# Designing a nanobody against L-rhamnose mutarotase

The target was L-rhamnose mutarotase from an unclassified Spirochaetota bacterium.

Target sequence: MQRLALCYRAIPEKKAEYIKAHKEIWPEITRGLKEAGCHEMTIFLRGNNLFLYALIDDIEEFNRIRSRDPFYHKWNDWMNKLLEAPFDQEEAGAFAKMEEIWRFDAKELK

Starting nanobody, numbered sequentially along the chain: QVQLQESGGGLVQAGGSLRLSCAASGNSLDLAVVGWYRQAPGKEREFVAAINIFGNTGYADSVKGRFTISRDNAKNTVYLQMNSLKPEDTAVYYCASGNGKYWGQGTQVTVSS

Modelled complex:
């Protein structure tokens, strides 16, 4: 089981559309996430900056399964029209992966 | 660890097109975001485009509408389709991942007028 965290940015004028799209998420998208082994996915927003956290069985397998889903491609085509350049200018690239520097899991305490 | 290898560079006339490839291998979390960068002689390296594992993309203003980044997860390969090339696009193009931790050796793109 793998944890993924990404940061990216919404186009300011399209931020409301991005939020609404997720509040009215296509059932095909959530079904596809579950079938591809995603257990949790959360998107946080501050200003125009977006922070995604996901818990996935196997990211490589997840990508392979989702790449075959036409709803995934249609959704991503739409989302890419709402997103813009990278959150942090000191990082290399638009959709920088955030490093996990600490984790607490009460379930792993004895 | 991650290994990145660019290919597809070359000499092309202004207005032409090239497709660059970045063959990637290694840890899938370190490959969650792959980007293209370029460096012209005497200039600082600059961001061109990036794509994440969900297929979300971002572009520098100077290339929007002309360049398209895409990802083939089955081949672990990221592509940069460069259309309507201009002499100012002349540079060594690098792919990078792991937030700048891993870099390829680069491929030269030369656009003649």
């Amino acid at each position: 089981m793998q944890r993924l965290a990404l940061c990216y940015r919404a186009i300011p004028e399209k931020k409301a559309e991005y939020i609404k799209a997720h509040k009215e998420i296509w059932p095909e998208i959530t079904r596809g996430l579950k079938e591809a082994g995603c257990h949790e996915m959360t998107i946080f927003l501050r200003g125009n900056n977006l922070f995604l956290y996901a818990l996935i069985d196997d990211i490589e397998e997840f990508n392979r399964i989702r790449s075959r889903d036409p709803f995934y491609h249609k959704w991503n085509d739409w989302m890419n029209k709402l997103l813009e350049a990278p959150f942090d200018q000191e990082e290399a690239g638009a959709f920088a992966k955030m490093e996990e520097i600490w984790r607490f899991d009460a379930k792993e305490l004895k | 660890q991650v290994q990145l290898q660019e290919s597809g560079g070359g000499l092309v006339q202004a207005g032409g097109s090239l497709r660059l490839s970045c063959a990637a291998s290694g840890n899938s979390l370190d490959l969650a975001v792959v980007g293209w960068y370029r460096q012209a002689p005497g200039k600082e390296r600059e961001f061109v485009a990036a794509i994440n594992i969900f297929g979300n993309t971002g572009y520098a203003d100077s290339v929007k509408g002309r360049f398209t980044i895409s990802r083939d997860n089955a081949k672990n390969t990221v592509y940069l389709q460069m259309n309507s090339l201009k002499p100012e696009d002349t540079a060594v193009y690098y792919c990078a991942s792991g937030n700048g931790k891993y870099w390829g050796q680069g491929t030269q793109v030369t656009v003649s007028s």

All structures and binding outcomes here came from computer prediction, and none was measured experimentally.

## Trial 1

We begin with three binder changes: F54->S and N56->Y in CDR2, and N99->D in CDR3. F54 had nestled among target L4, L6, M41, L52 and F62, N56 against L83 and F95, and N99 had hydrogen-bonded to the K97 backbone.

Binding was predicted to weaken sharply, so the starting design remained the template. No reliable pose emerged. Serine probably left that hydrophobic pocket unfilled, though the other changes may have contributed.

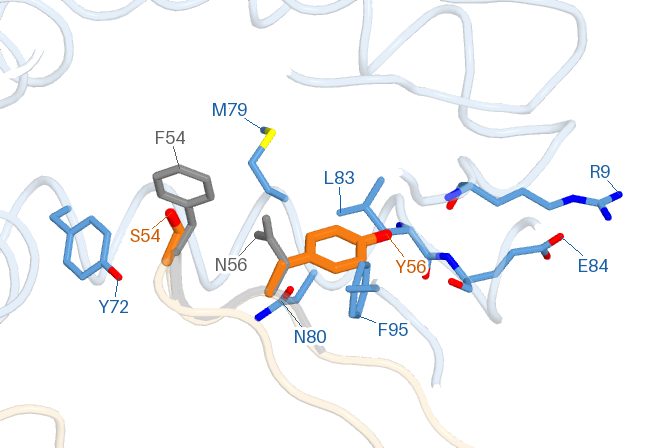
F54->S and N56->Y laid onto the earlier pose near target Y72, L83 and F95, with old side chains gray, new ones orange and target residues blue. These views use one predicted model apiece and draw its polar contacts as dashes; a bond that most other predictions lack is treated as absent in the text.

## Trial 2

Next came G55->F, G98->D and G100->P. The backbone of G55 had hydrogen-bonded to target N80, while the two CDR3 glycines had no lasting contacts.

This combination was predicted to strengthen binding and became the template. F55 lay against the target's helical Y72 and H73, D98 formed a salt bridge with K97, and P100 found no steady partner. Ring packing and charge pairing plausibly outweighed the contacts lost elsewhere.

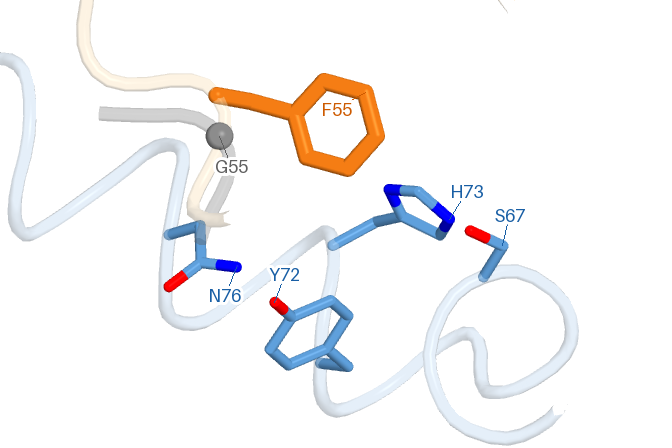
G55->F beside target Y72, H73 and N76.

## Trial 3

Now consider F54->L, T57->H and P100->Y. F54 had filled its pocket, T57 had hydrogen-bonded to target N80, and P100 had lacked a partner.

The prediction was for much weaker binding, with no dependable pose. Leucine is hydrophobic too, but may have been too small to replace the ring.

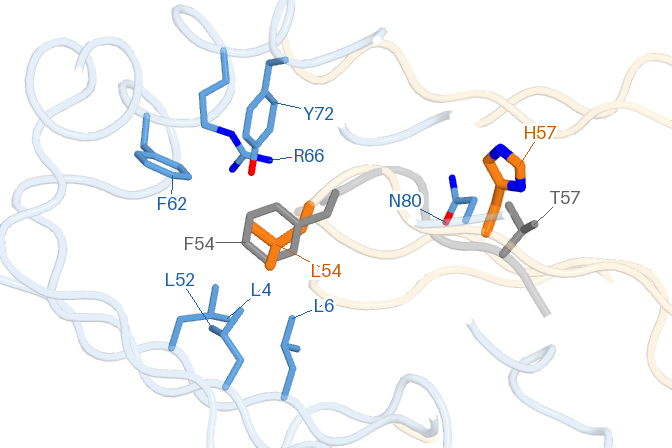
F54->L and T57->H with target L4, L6, F62 and N80.

## Trial 4

A50->R came with D98->A. In CDR2, A50 had only grazed target F95, while D98 had paired with K97.

Predicted binding fell steeply, and the placement became uncertain. Alanine could not keep the salt bridge, and a long, charged arginine probably suited the nonpolar surroundings of F95 poorly.

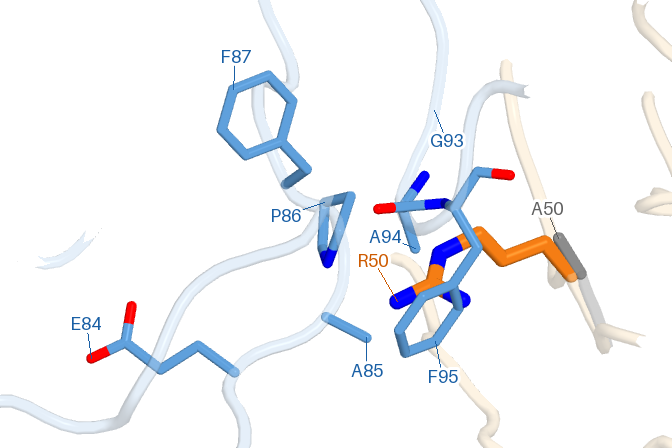
A50->R laid onto the earlier pose near target P86, F87 and F95.

## Trial 5

Here the changes were F54->Y, at the pocket, and N99->R, where asparagine had brushed target K97 and E99.

Together they were predicted to weaken binding greatly, leaving no trustworthy pose. Tyrosine adds only a hydroxyl, but burying one among hydrocarbon side chains can be costly. Arginine beside K97 was another suspect.

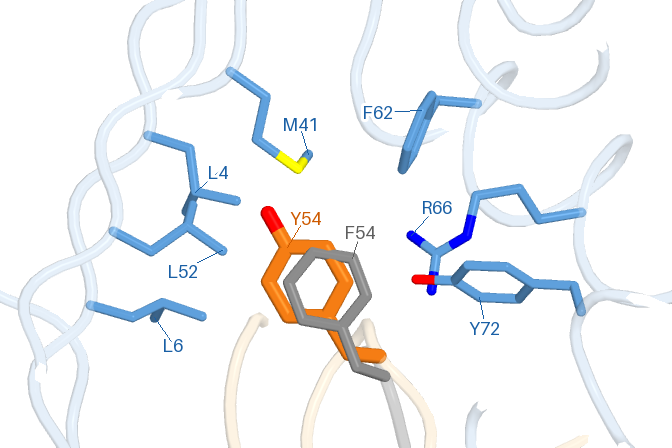
F54->Y among target L4, L6, M41, L52 and F62.

## Trial 6

S28->L in CDR1 was paired with F55->Y. S28 had rested on target I59 and E60, and F55 on Y72 and H73.

Modelled binding weakened severely. Without a credible pose, the cause stayed unclear: neither the added bulk nor the hydroxyl could be singled out.

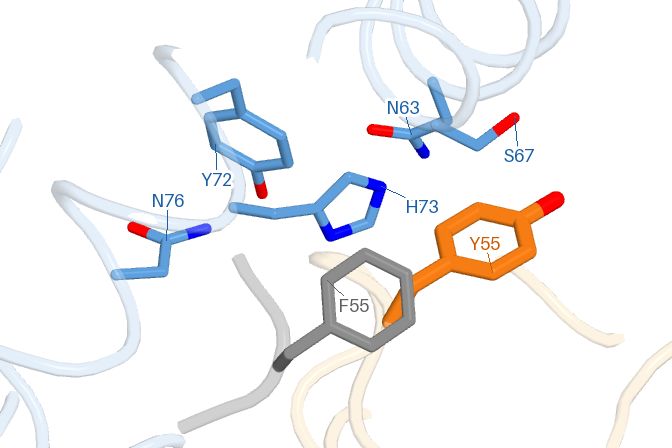
F55->Y near target S67, Y72 and H73.

## Trial 7

This trial combined V33->Y, I53->S and G58->V. V33 had contacted target F95 and K97, I53 had leaned on L4 and N63, and G58 had skimmed A85.

A large weakening of binding was predicted, and no pose was convincing. Tyrosine may have crowded the target's loop while serine gave up hydrophobic packing.

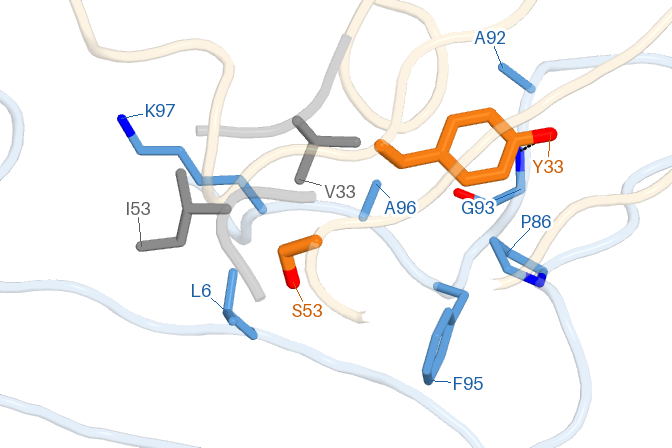
V33->Y and I53->S with target L6, F95 and K97.

## Trial 8

What about I53->V with D98->P? I53 had touched target L4 and N63, and D98 had held K97.

These were predicted to weaken binding considerably, with the pose unresolved. Valine trims just one carbon, so I would first suspect proline, which removes the charge and constrains the backbone.

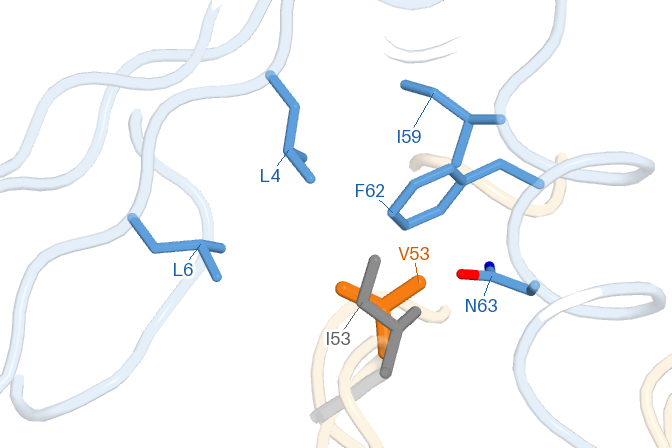
I53->V near target L4, I59, F62 and N63.

## Trial 9

T57->R accompanied D98->A, replacing the binder's hydrogen-bond partner for target N80 and its salt-bridge partner for K97.

Binding was expected to be far weaker. R57 merely brushed N80, A85 and P86, and A98 had no stable contact. Binder D30 took up K97, but apparently could not make up for the losses.

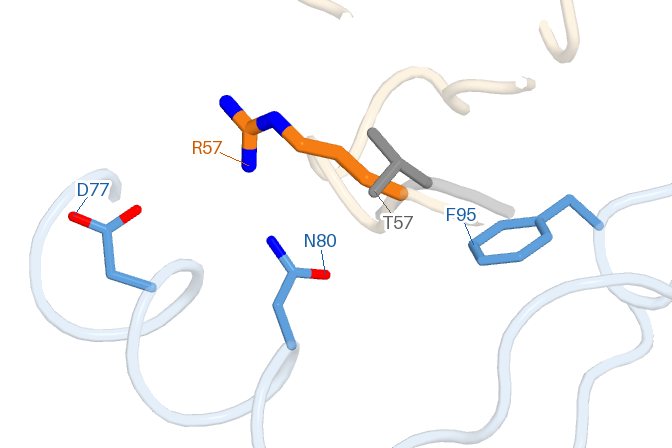
T57->R beside target D77, N80 and F95.

## Trial 10

We turn to V34->M in CDR1 and N56->L. V34 had made no steady contact, and N56 had only grazed target N76, N80 and L83.

The pair was predicted to strengthen binding and was carried into the template. L56 settled against target Y8, N80, L83 and E84, while M34 just reached F95. Leucine's nonpolar packing seemed the likelier contributor, although it was not tested alone.

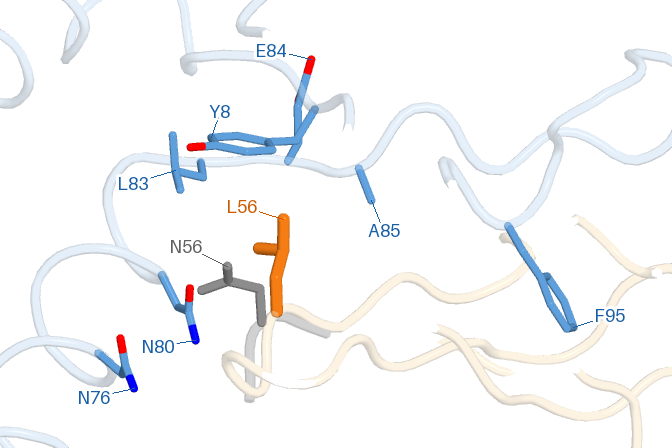
N56->L among target Y8, N80, L83 and E84.

## Trial 11

L29->E and I53->F altered neighbors at the interface: both old residues had touched target L4, and L29 had also reached I59.

Computed binding weakened substantially. Yet F53 spread across target L4, I56, I59, F62 and N63, and the E29 backbone hydrogen-bonded to K97. These contacts did not explain the drop, though a new charge near hydrophobic residues may have been costly.

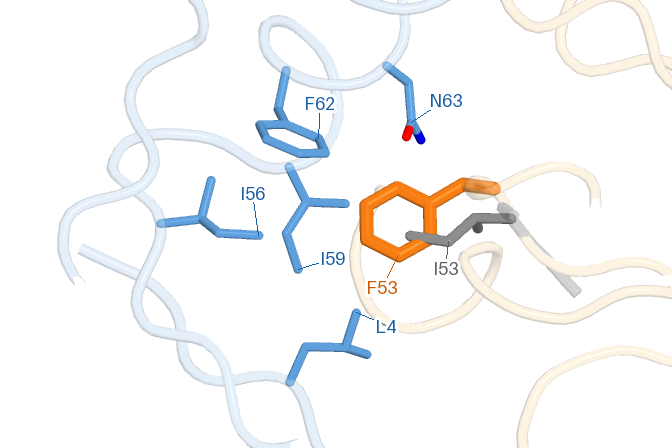
I53->F against target L4, I56, I59, F62 and N63.

## Trial 12

Two serines followed, T57->S and D98->S. By now T57 had no steady contact, whereas D98 still paired with target K97.

Predicted binding became much weaker. S57 grazed A85 and S98 engaged nothing consistently. Binder D30 again took over K97, while binder Y37, F47 and A50 lost F95. Perhaps D98 had helped keep this target loop in register.

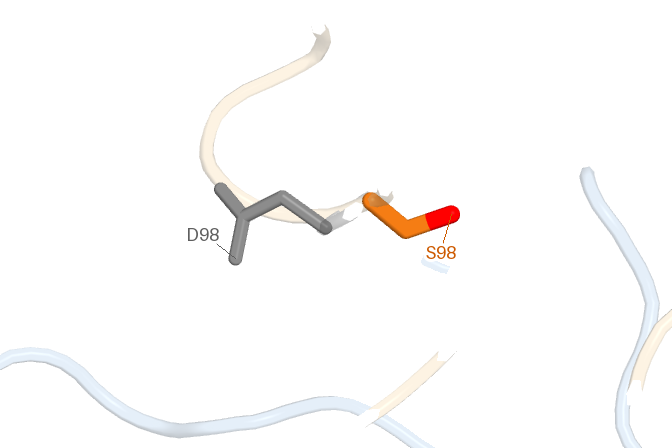
D98->S, with the old binder laid onto the new pose and no target residue close enough to draw.

## Trial 13

Then came L56->R, S97->R and N99->I. L56 had sat against target Y8, N80, L83 and E84, while binder S97 and N99 had lightly touched the loop around F95.

The set was predicted to weaken binding drastically and gave no reliable pose. The arginines may have brought too much bulk and charge to surfaces that suited nonpolar packing.

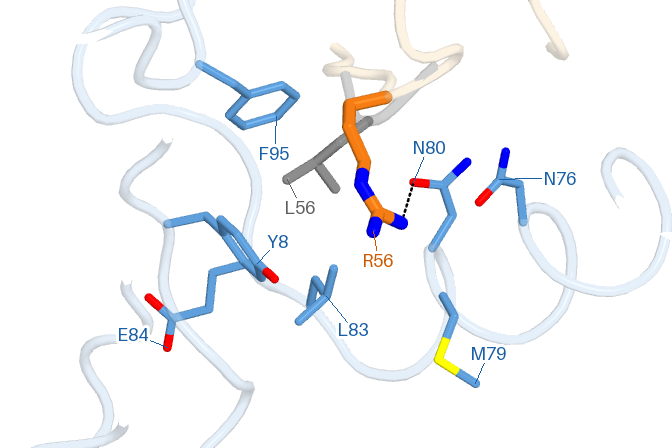
L56->R near target Y8, N80, L83 and E84.

## Trial 14

G35->Y was combined with D98->P. G35 had made glancing contact with target F95, and D98 had bridged to K97.

Here a major weakening of binding was predicted. The pose shifted, with Y35 meeting target Q89, P98 unpartnered, and binder S28 and L29 losing I59 and L4. The large ring may have displaced the binder just as its salt bridge disappeared.

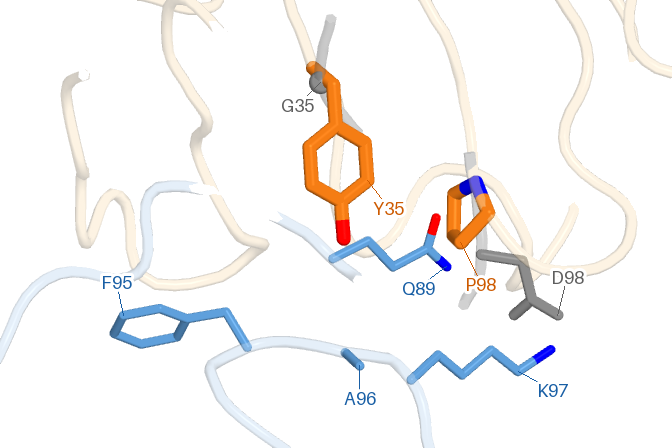
G35->Y and D98->P with target Q89, F95 and K97.

## Trial 15

Now take S28->K and A50->L. S28 had contacted target I59 and E60, and A50 had touched F87 and F95.

Binding was predicted to strengthen, making this the template. L50 fitted against target P86, F87 and F95, while K28 only brushed Q2. Binder D30 joined D98 in pairing with K97, and L29 moved from L4 and I59 to E60. Better filling of the hydrophobic loop surface was a plausible reason, though neither change was isolated.

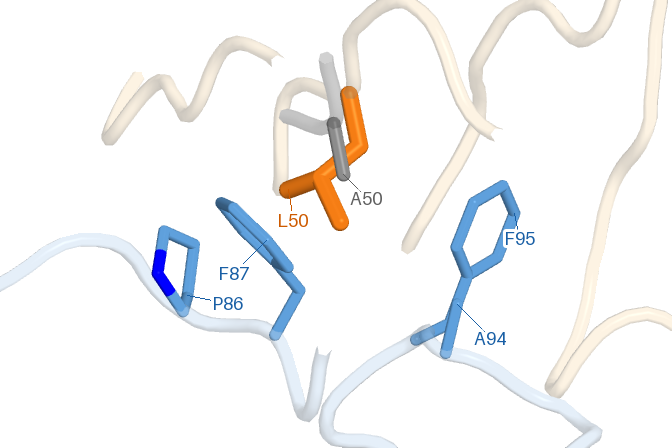
A50->L against target P86, F87 and F95.

## Trial 16

L29->A was tried with P100->R. L29 had rested on target E60, and P100 on G93 and F95.

This was predicted to weaken binding, so the template stood. A29 lost contact, and R100 formed a salt bridge and a hydrogen bond with target E91. Binder Y37 and A96 came off F95, suggesting that the new charge pair did not repay the lost packing.

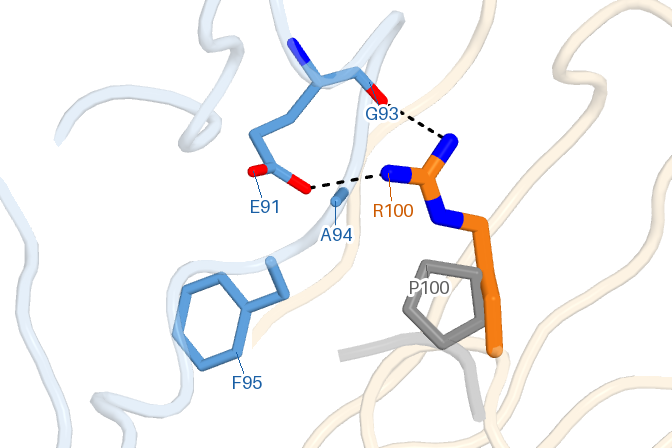
P100->R near target E91, G93 and F95.

## What the predictions favored

The best design came from trial 15 and was predicted to bind far more strongly than the start, with a confidently modelled interface. It carried S28->K, V34->M, A50->L, G55->F, N56->L, G98->D and G100->P.

Final sequence: QVQLQESGGGLVQAGGSLRLSCAASGNKLDLAVMGWYRQAPGKEREFVALINIFFLTGYADSVKGRFTISRDNAKNTVYLQMNSLKPEDTAVYYCASDNPKYWGQGTQVTVSS

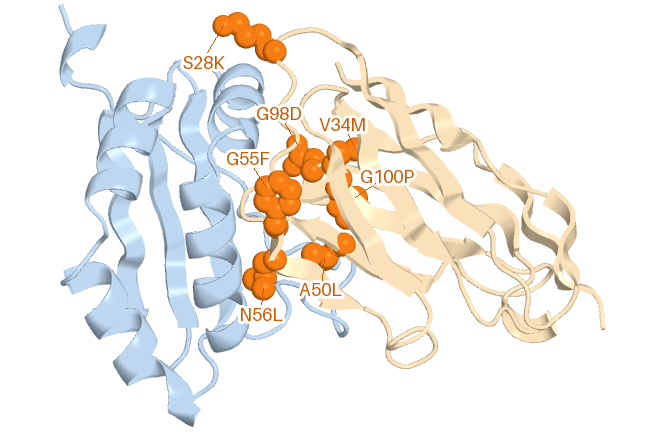
The final complex, with the target pale blue, the binder pale orange and the changed side chains as orange spheres.

Because changes always came in groups, the lessons for single positions remain inferences. The predictions favored a hydrophobic CDR2: I53 on target L4 and F62, F54 against L6, L52 and Y72, F55 on Y72 and H73, and L56 by L83. Backbone hydrogen bonds to target Y72 and N80 accompanied this packing.

On the target's loop, they favored L50 against P86, F87 and F95, with binder V33, Y37 and P100 also surrounding F95. Target K97 called for an acidic partner: every variant that replaced D98 fared much worse, even when D30 stepped in.

The predictions argued against shrinking F54 or adding hydroxyls to the CDR2 rings, placing tyrosine at binder 33 or 35, and putting arginine where nonpolar side chains packed.